Designing a minibinder for Vibrio RecX

The target is the regulatory protein RecX from Vibrio, with this sequence: MSFDLATCRQSALQLLSRRDHSEYELYQKLALKGHPAEVIDEVVKYVLELGYLSDARYAASQARQIVHKGYGEQRLRQQLKEKRVAEEVIEQALAEQTIDWFELAKEVAHKKFKSGISHERSQYAKQVRYLQYRGFNFEQIRYALQASESDE

The starting binder has this sequence: MSKEKRKRTKEVFKKLKKLNKIRDAVLKIHRKYAKKVGDPVLSFKVKTLLIIIFIEERIAINKLAD

The predicted pose of the binder on its target:
């Protein structure tokens, strides 16, 4: 017991040293390494009490990464849900980050479509599909592609 | 930069300096005793402490991202 606890604790710390994790993600990684559930529970409690594990900080970190990569709000929400971050934690993180998803969509569109935003129907549809793939919602996409009048 | 952000930045760098001094002390002790003894239990504890210092640094630096 004490040997596996010390080993599990070090494994958790090594994982957390590389980046933030959600509680679910850390648990899953330790379980895959073969640690017993009761040992993992104790280790997770330990790193939570130290502040080394935080779903809120994980969500904030992921939000910054998504923005840096030029992905939209829907993509961020999907990734956080996949890591079992609770809905209320997701909403709190989004509220605190003050991200302008509309301006981000516009920046991503202008970078991708440097020759100009096209209003020709087939080209417009391709532009919409690209921004949908990036995780922007319809209102954000419309704002980004209708900005030709206010490109300044 | 706001007054609050400048104060936070100073606090983060102060903490980073303290952590760096602790890291240097840990490494000095390890070099002194690991060369003489080759103790695997001591090496495990030293590794754990260095990992903790690294986590503390990363979390402190993340406070600058706001």
């Amino acid at each position: 017991m004490s040997f596996d606890l010390a080993t599990c604790r070090q494994s958790a710390l090594q994982l957390l040293s590389r980046r933030d994790h959600s509680e679910y993600e850390l648990y899953q990684k330790l379980a895959l390494k073969g640690h017993p559930a009761e040992v993992i529970d104790e280790v997770v409690k330990y790193v939570l009490e130290l502040g080394y594990l935080s779903d809120a900080r994980y969500a904030a970190s992921q939000a910054r990464q998504i923005v840096h990569k030029g992905y939209g709000e829907q993509r961020l929400r999907q990734q956080l849900k996949e890591k079992r971050v609770a809905e209320e934690v997701i909403e709190q993180a989004l509220a605190e980050q003050t991200i302008d998803w509309f301006e981000l969509a516009k920046e991503v569109a202008h970078k991708k479509f440097k020759s100009g935003i096209s209003h020709e129907r087939s080209q417009y549809a391709k532009q919409v599909r690209y921004l949908q793939y990036r995780g922007f919602n319809f209102e954000q996409i419309r704002y980004a592609l209708q900005a030709s009048e206010s490109d300044e | 930069m706001s007054k609050e952000k400048r104060k936070r930045t100073k606090e983060v760098f102060k903490k980073l300096k303290k952590l760096n001094k602790i890291r240097d002390a840990v490494l000095k002790i390890h070099r002194k005793y690991a060369k003489k003894v080759g103790d695997p239990v001591l090496s495990f504890k030293v590794k754990t402490l260095l990992i903790i210092i690294f986590i503390e640094e990363r979390i402190a630096i993340n406070k600058l991202a706001d």

All structures and binding effects described here are inferred by computation, and none has been measured.

What happens when V46I and F54V are made together in the binder's second helix? V46 has no steady contact with RecX, while F54 rests against the target's S17. The pair is computed to be strongly favorable, and this variant becomes the current lead. I46 still makes no steady contact, V54 still meets S17, and the binder's R58 now packs against target D20. A compact valine may fit beside the small serine better than a phenyl ring does, but neither mutation can be credited alone.

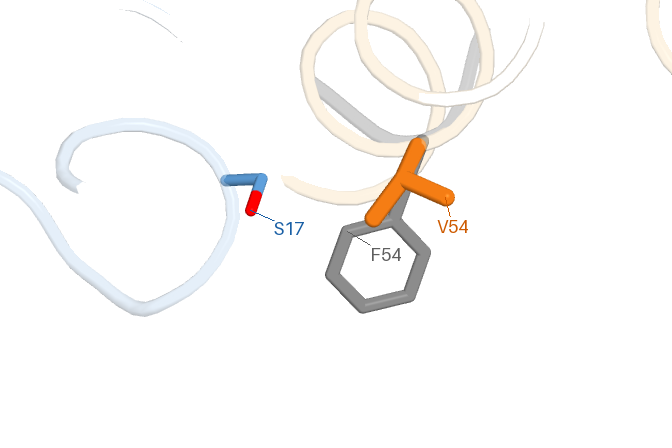
F54V beside target S17, with the old side chain in gray, the new one in orange and the target in blue. The close-ups each come from a single predicted structure, whose polar contacts are dashed; the text follows the consensus of the predictions, so the two can differ.

How does the lead respond to two aromatic residues, I52W and R58Y? Binder I52 touches target L13 and Y52. Binder R58 hydrogen bonds to the backbone of target L16, lies against R19 and D20, and forms a salt bridge with D20. The combination is computed to be strongly unfavorable and is dropped. No reliable bound structure emerges, so crowding by the tryptophan and loss of the arginine's polar contacts are only possible explanations.

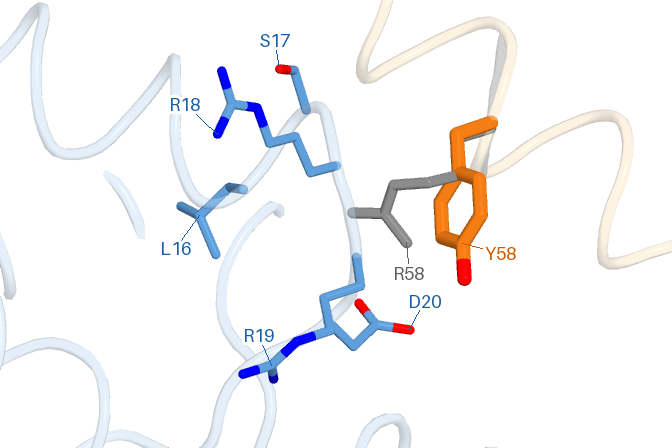
R58Y laid onto the earlier design's pose, near target L16, S17, R18, R19 and D20.

What about I52E alone, which puts an acid where isoleucine meets target L13 and Y52? This is computed to be unfavorable, so I52 stays. The glutamate keeps both neighbors and adds a hydrogen bond to target Y46, while binder R58 ends up near the like charge of target R57. The new bond probably does not repay the cost of drawing a charged group out of water into a hydrophobic patch.

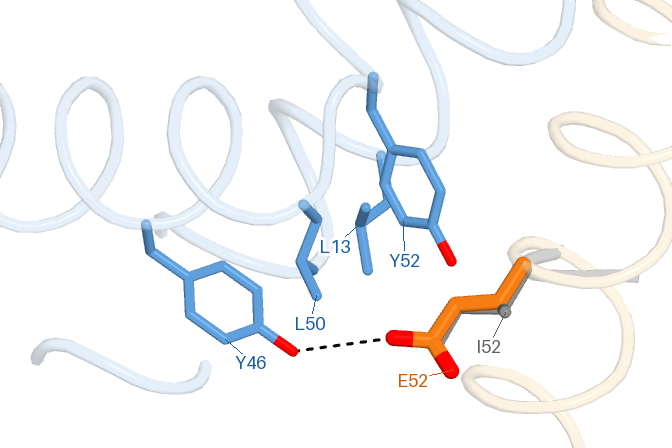
I52E among target L13, Y46, L50 and Y52.

What does R58I do? It puts a branched hydrocarbon in place of the binder arginine that reaches the target's L16 backbone, R19 and D20. The mutation is computed to be highly unfavorable, and the lead is unchanged. The binder can no longer be placed on RecX with confidence. Isoleucine is shorter, uncharged and unable to make side-chain hydrogen bonds, so it likely cannot engage this polar spot where a target helix gives way to a loop.

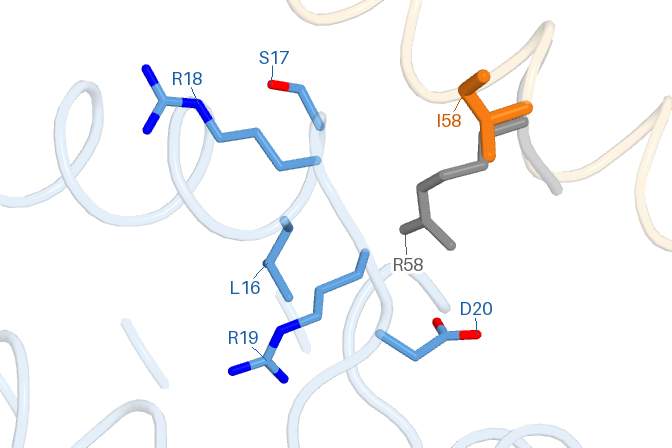
R58I superimposed on the earlier design's pose, with target residues L16 through D20.

How do K47S and V54H fare together? In the binder's second helix, K47 only grazes target Q10 and Q14, and V54 sits against S17. The variant is computed to be unfavorable and is set aside. H54 keeps the contact with S17 and hydrogen bonds to its backbone, while S47 just brushes Q10. Histidine may be too bulky or polar here, or serine may weaken the helix. In either case, an added hydrogen bond does not guarantee a better design.

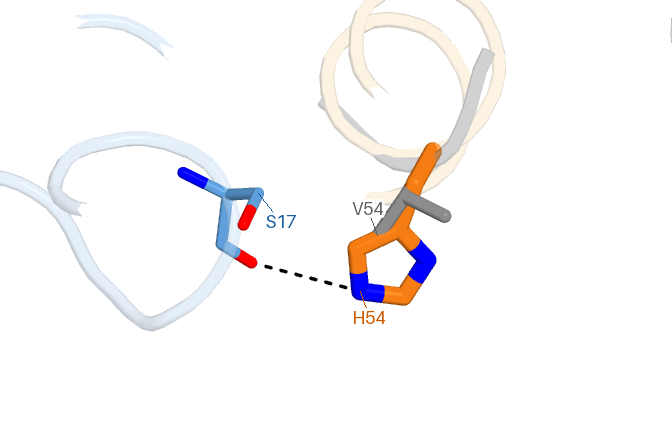
V54H next to target S17.

Does R58I behave differently alongside I59V? Binder R58 engages target L16, R19 and D20, and its neighbor I59 leans on target Y52 and R57. This pair, too, is computed to be strongly unfavorable and is not kept. There is again no trustworthy pose to inspect. Since R58I has a similar result alone, the variant says little about valine at position 59.

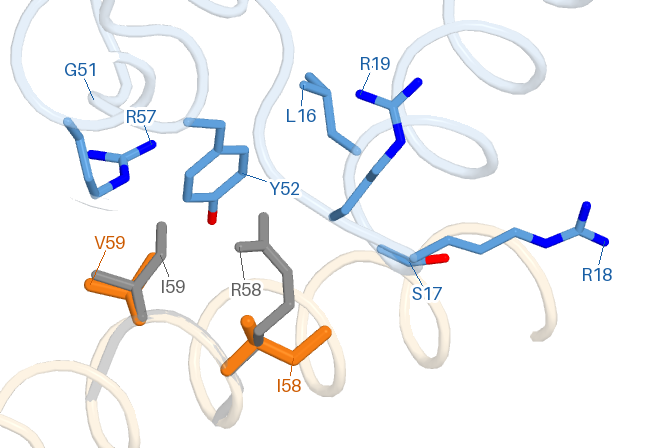
R58I and I59V laid onto the earlier design's pose, near target residues including L16, R19, Y52 and R57.

What comes of A65Y, near the binder's C-terminus, where alanine touches target R64? The change is computed to be about neutral, and the lead keeps A65. Tyrosine lies against the same arginine and finds no additional partner. The end of the helix probably has room for a ring but little to offer it.

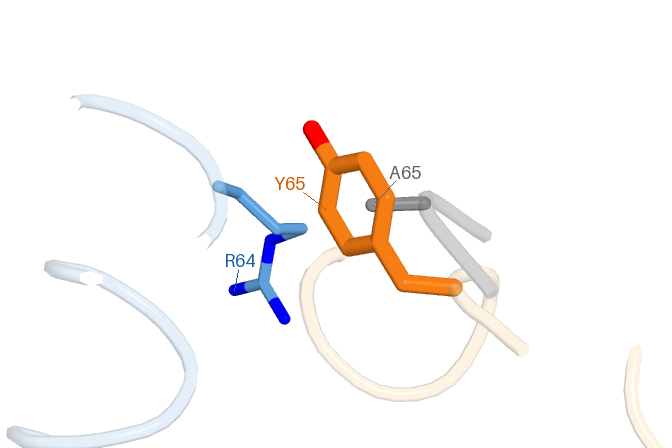
A65Y beside target R64.

And what about a tyrosine farther up that helix, I55Y? Binder I55 nestles among target L13, L16, S17 and Y52. Here the effect is computed to be very unfavorable, so isoleucine stays. The prediction yields no dependable pose. With neighbors on several sides, this position likely offers a snug hydrophobic space that cannot take a long, rigid ring with a polar tip.

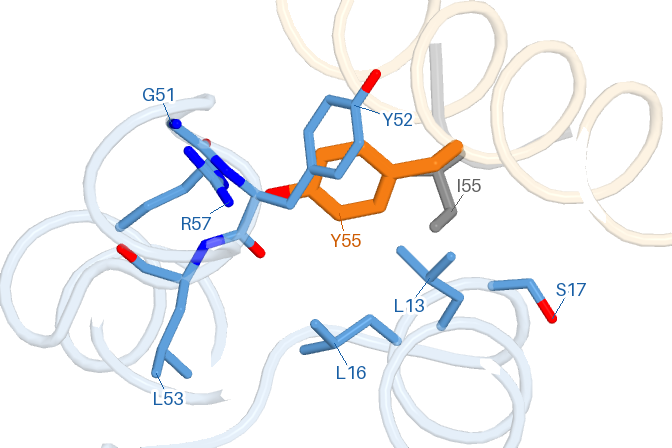
I55Y overlaid on the earlier design's pose, among target residues including L13, L16, S17 and Y52.

Does it matter if isoleucine becomes its isomer, as in I51L? Binder I51 contacts Q10, L13 and Q14 along a target helix. The swap is computed to be favorable and joins V46I and F54V in the current lead. L51 keeps L13 and Q14 but no longer packs against Q10, so the contacts alone do not explain the gain. Leucine branches farther from the backbone and generally suits helices better, which may help the fit or the fold.

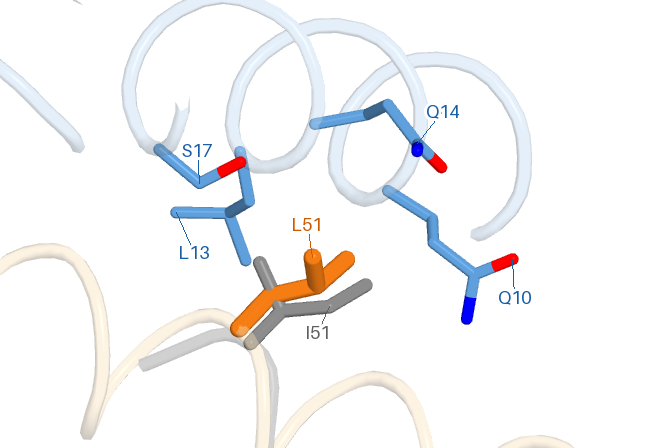
I51L with target Q10, L13, Q14 and S17.

What follows from E57L, at a position in the binder's second helix with no steady target contact? It is computed to be favorable and is carried forward into the current lead. L57 makes no steady contact either, but the interface shifts elsewhere. Binder M1 gains a backbone-to-backbone hydrogen bond with target T98, binder R6 forms a salt bridge with target E107, and binder T9 meets target R64. Meanwhile, binder R58 loses its bond to the L16 backbone and its contacts with D20, salt bridge included. The effect looks indirect, perhaps through a change in how the two binder helices settle together.

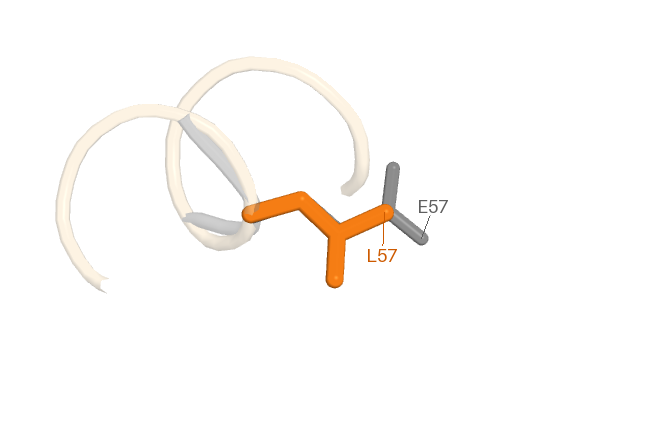
E57L on the binder, with no target residue close enough to be drawn.

What is the effect of R23S in the binder's first helix? R23 hydrogen bonds to the target's Q14 backbone and to S17, which it also packs against, but it sits near the positive charge of target R18. The mutation is computed to be roughly neutral, and R23 remains. Serine makes no steady contact, while binder N20 gains a backbone hydrogen bond with R18. That bond and relief from repulsion may offset what is lost.

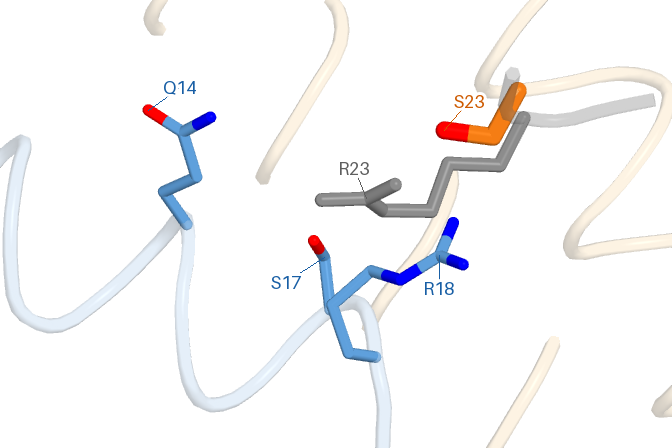
R23S near target Q14, S17 and R18.

What if R58E reverses the charge at position 58? In the current lead, this binder arginine hydrogen bonds to the backbone of target S17 and R18 and lies along R19. The reversal is computed to be strongly unfavorable and is discarded. E58 holds no steady contact, and binder R23 loses its bond to the Q14 backbone. Glutamate cannot donate hydrogen bonds to backbone carbonyls and may be repelled by target D20. Because the lead does without the D20 salt bridge, arginine's reach and backbone bonding seem the likelier source of its value.

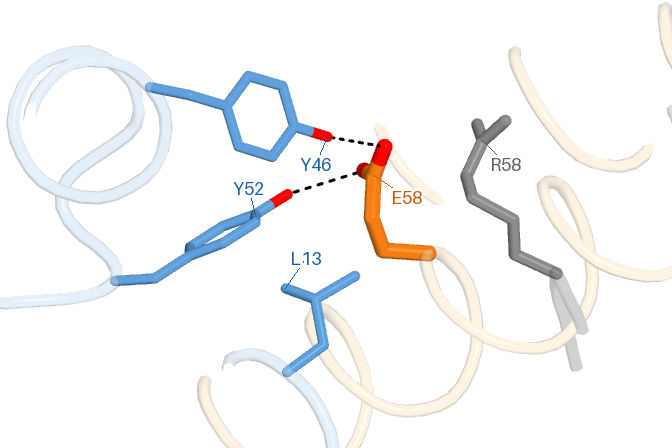
R58E with the old binder laid onto the new pose, showing target L13, Y46 and Y52.

How does the design take F13T together with I59W? In the first helix, binder F13 lies against target R64, Q65 and H68, and in the second, I59 touches target Y52 and R57. Together they are computed to be unfavorable, and neither is adopted. T13 only skims H68, W59 keeps R57 but loses Y52, and binder A65 parts from R64. Reduced packing is a plausible cause, though it cannot be assigned to one mutation.

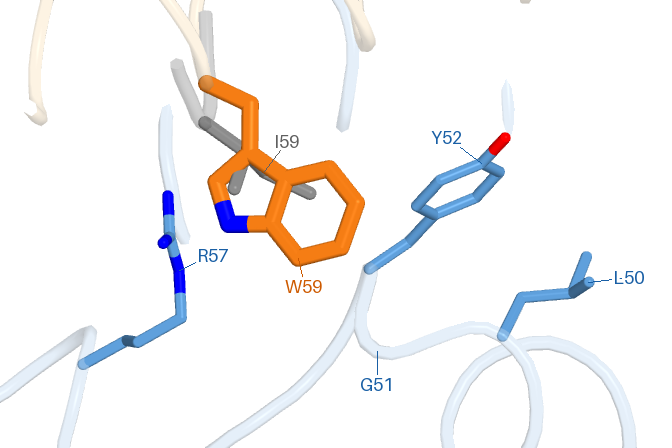
I59W beside target L50, G51, Y52 and R57.

What does F13L do on its own, replacing the binder ring that spans target R64, Q65 and H68? It is computed to make little difference, so the lead keeps F13. The leucine retains only H68. The ring's broader contact with this polar surface apparently adds little to predicted binding.

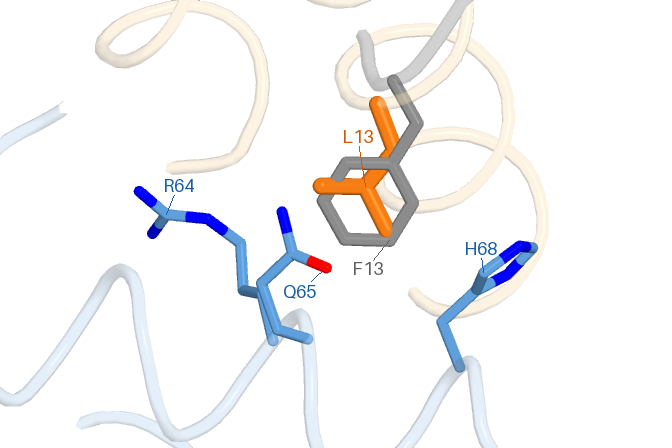
F13L facing target R64, Q65 and H68.

And what of I59F, at the binder isoleucine that touches target Y52 and R57? The result is computed to be essentially neutral, and I59 stays. Phenylalanine holds both partners, although binder A65 again loses R64. Position 59 can evidently accept a ring, perhaps as long as it stays against Y52, which the tryptophan does not.

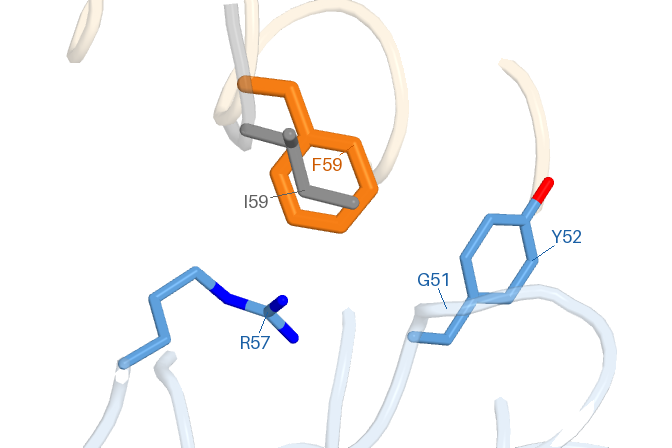
I59F with target G51, Y52 and R57.

What happens when F13Q is paired with A65Y? Both original binder residues touch target R64, and F13 also reaches Q65 and H68. The variant is computed to be on a par with the lead and is not taken up. Q13 makes only glancing contact with those residues, and Y65 rests on R64. Binder K5 gains a hydrogen bond to target T98 as M1 loses its own, and binder I59 slips away from target R57. These shifts may balance, and the result agrees with the tolerance seen for F13L and A65Y separately.

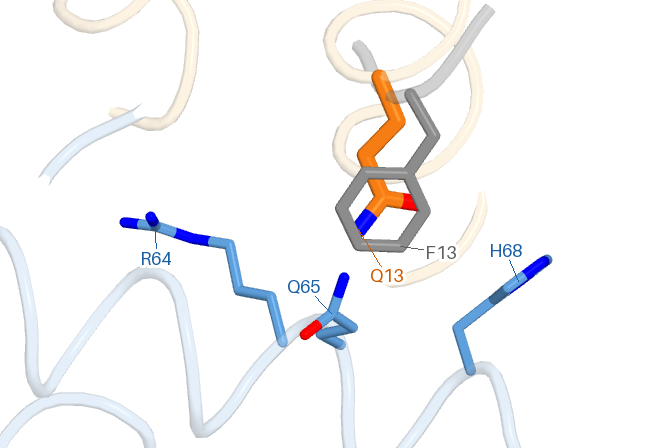
F13Q near target R64, Q65 and H68.

How do two smaller side chains, F44L and V54S, compare with the lead? Binder F44 packs against target A6 and Q10 and has a backbone hydrogen bond with Q10, while V54 meets target S17. The pair is computed to be unfavorable and is left out. L44 keeps only its packing against Q10, S54 scarcely reaches S17, and binder I52 loses target L13. The fit along the target helix seems to loosen, and either mutation could be responsible.

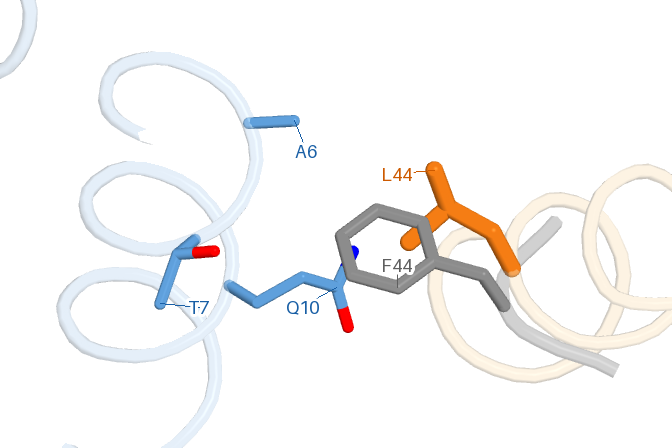
F44L beside target A6, T7 and Q10.

The best design overall carries V46I, I51L, F54V and E57L. It is computed to be far more favorable than the start, and its interface is predicted with confidence.

Its sequence is: MSKEKRKRTKEVFKKLKKLNKIRDAVLKIHRKYAKKVGDPVLSFKIKTLLLIIVIELRIAINKLAD

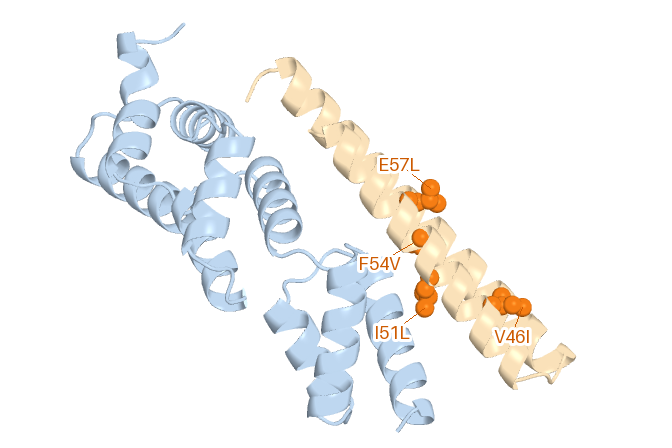
The final complex, with the target in pale blue, the binder in pale orange and the side chains that differ from the start as orange spheres.

Against RecX, the predictions favor a binder helix that lays medium-sized hydrophobic side chains over target L13, L16 and Y52. On the binder, that means leucine at 51, isoleucine at 52 and 55, and isoleucine or phenylalanine at 59. Beside this patch they strongly favor arginine at 58, bonding to the target backbone around S17. They also prefer leucine to glutamate at 57, although it has no steady target contact. F44, I46 and V54 are reasonable to keep, but the evidence for them comes only from paired mutations.

Binder positions 13, 23 and 65 look more forgiving, despite touching the target. The predictions argue against an acid at 52, a tyrosine at 55, and a hydrophobic or acidic replacement for R58. Across these variants, they favor a close hydrophobic fit and one well-placed arginine over simply adding hydrogen bonds.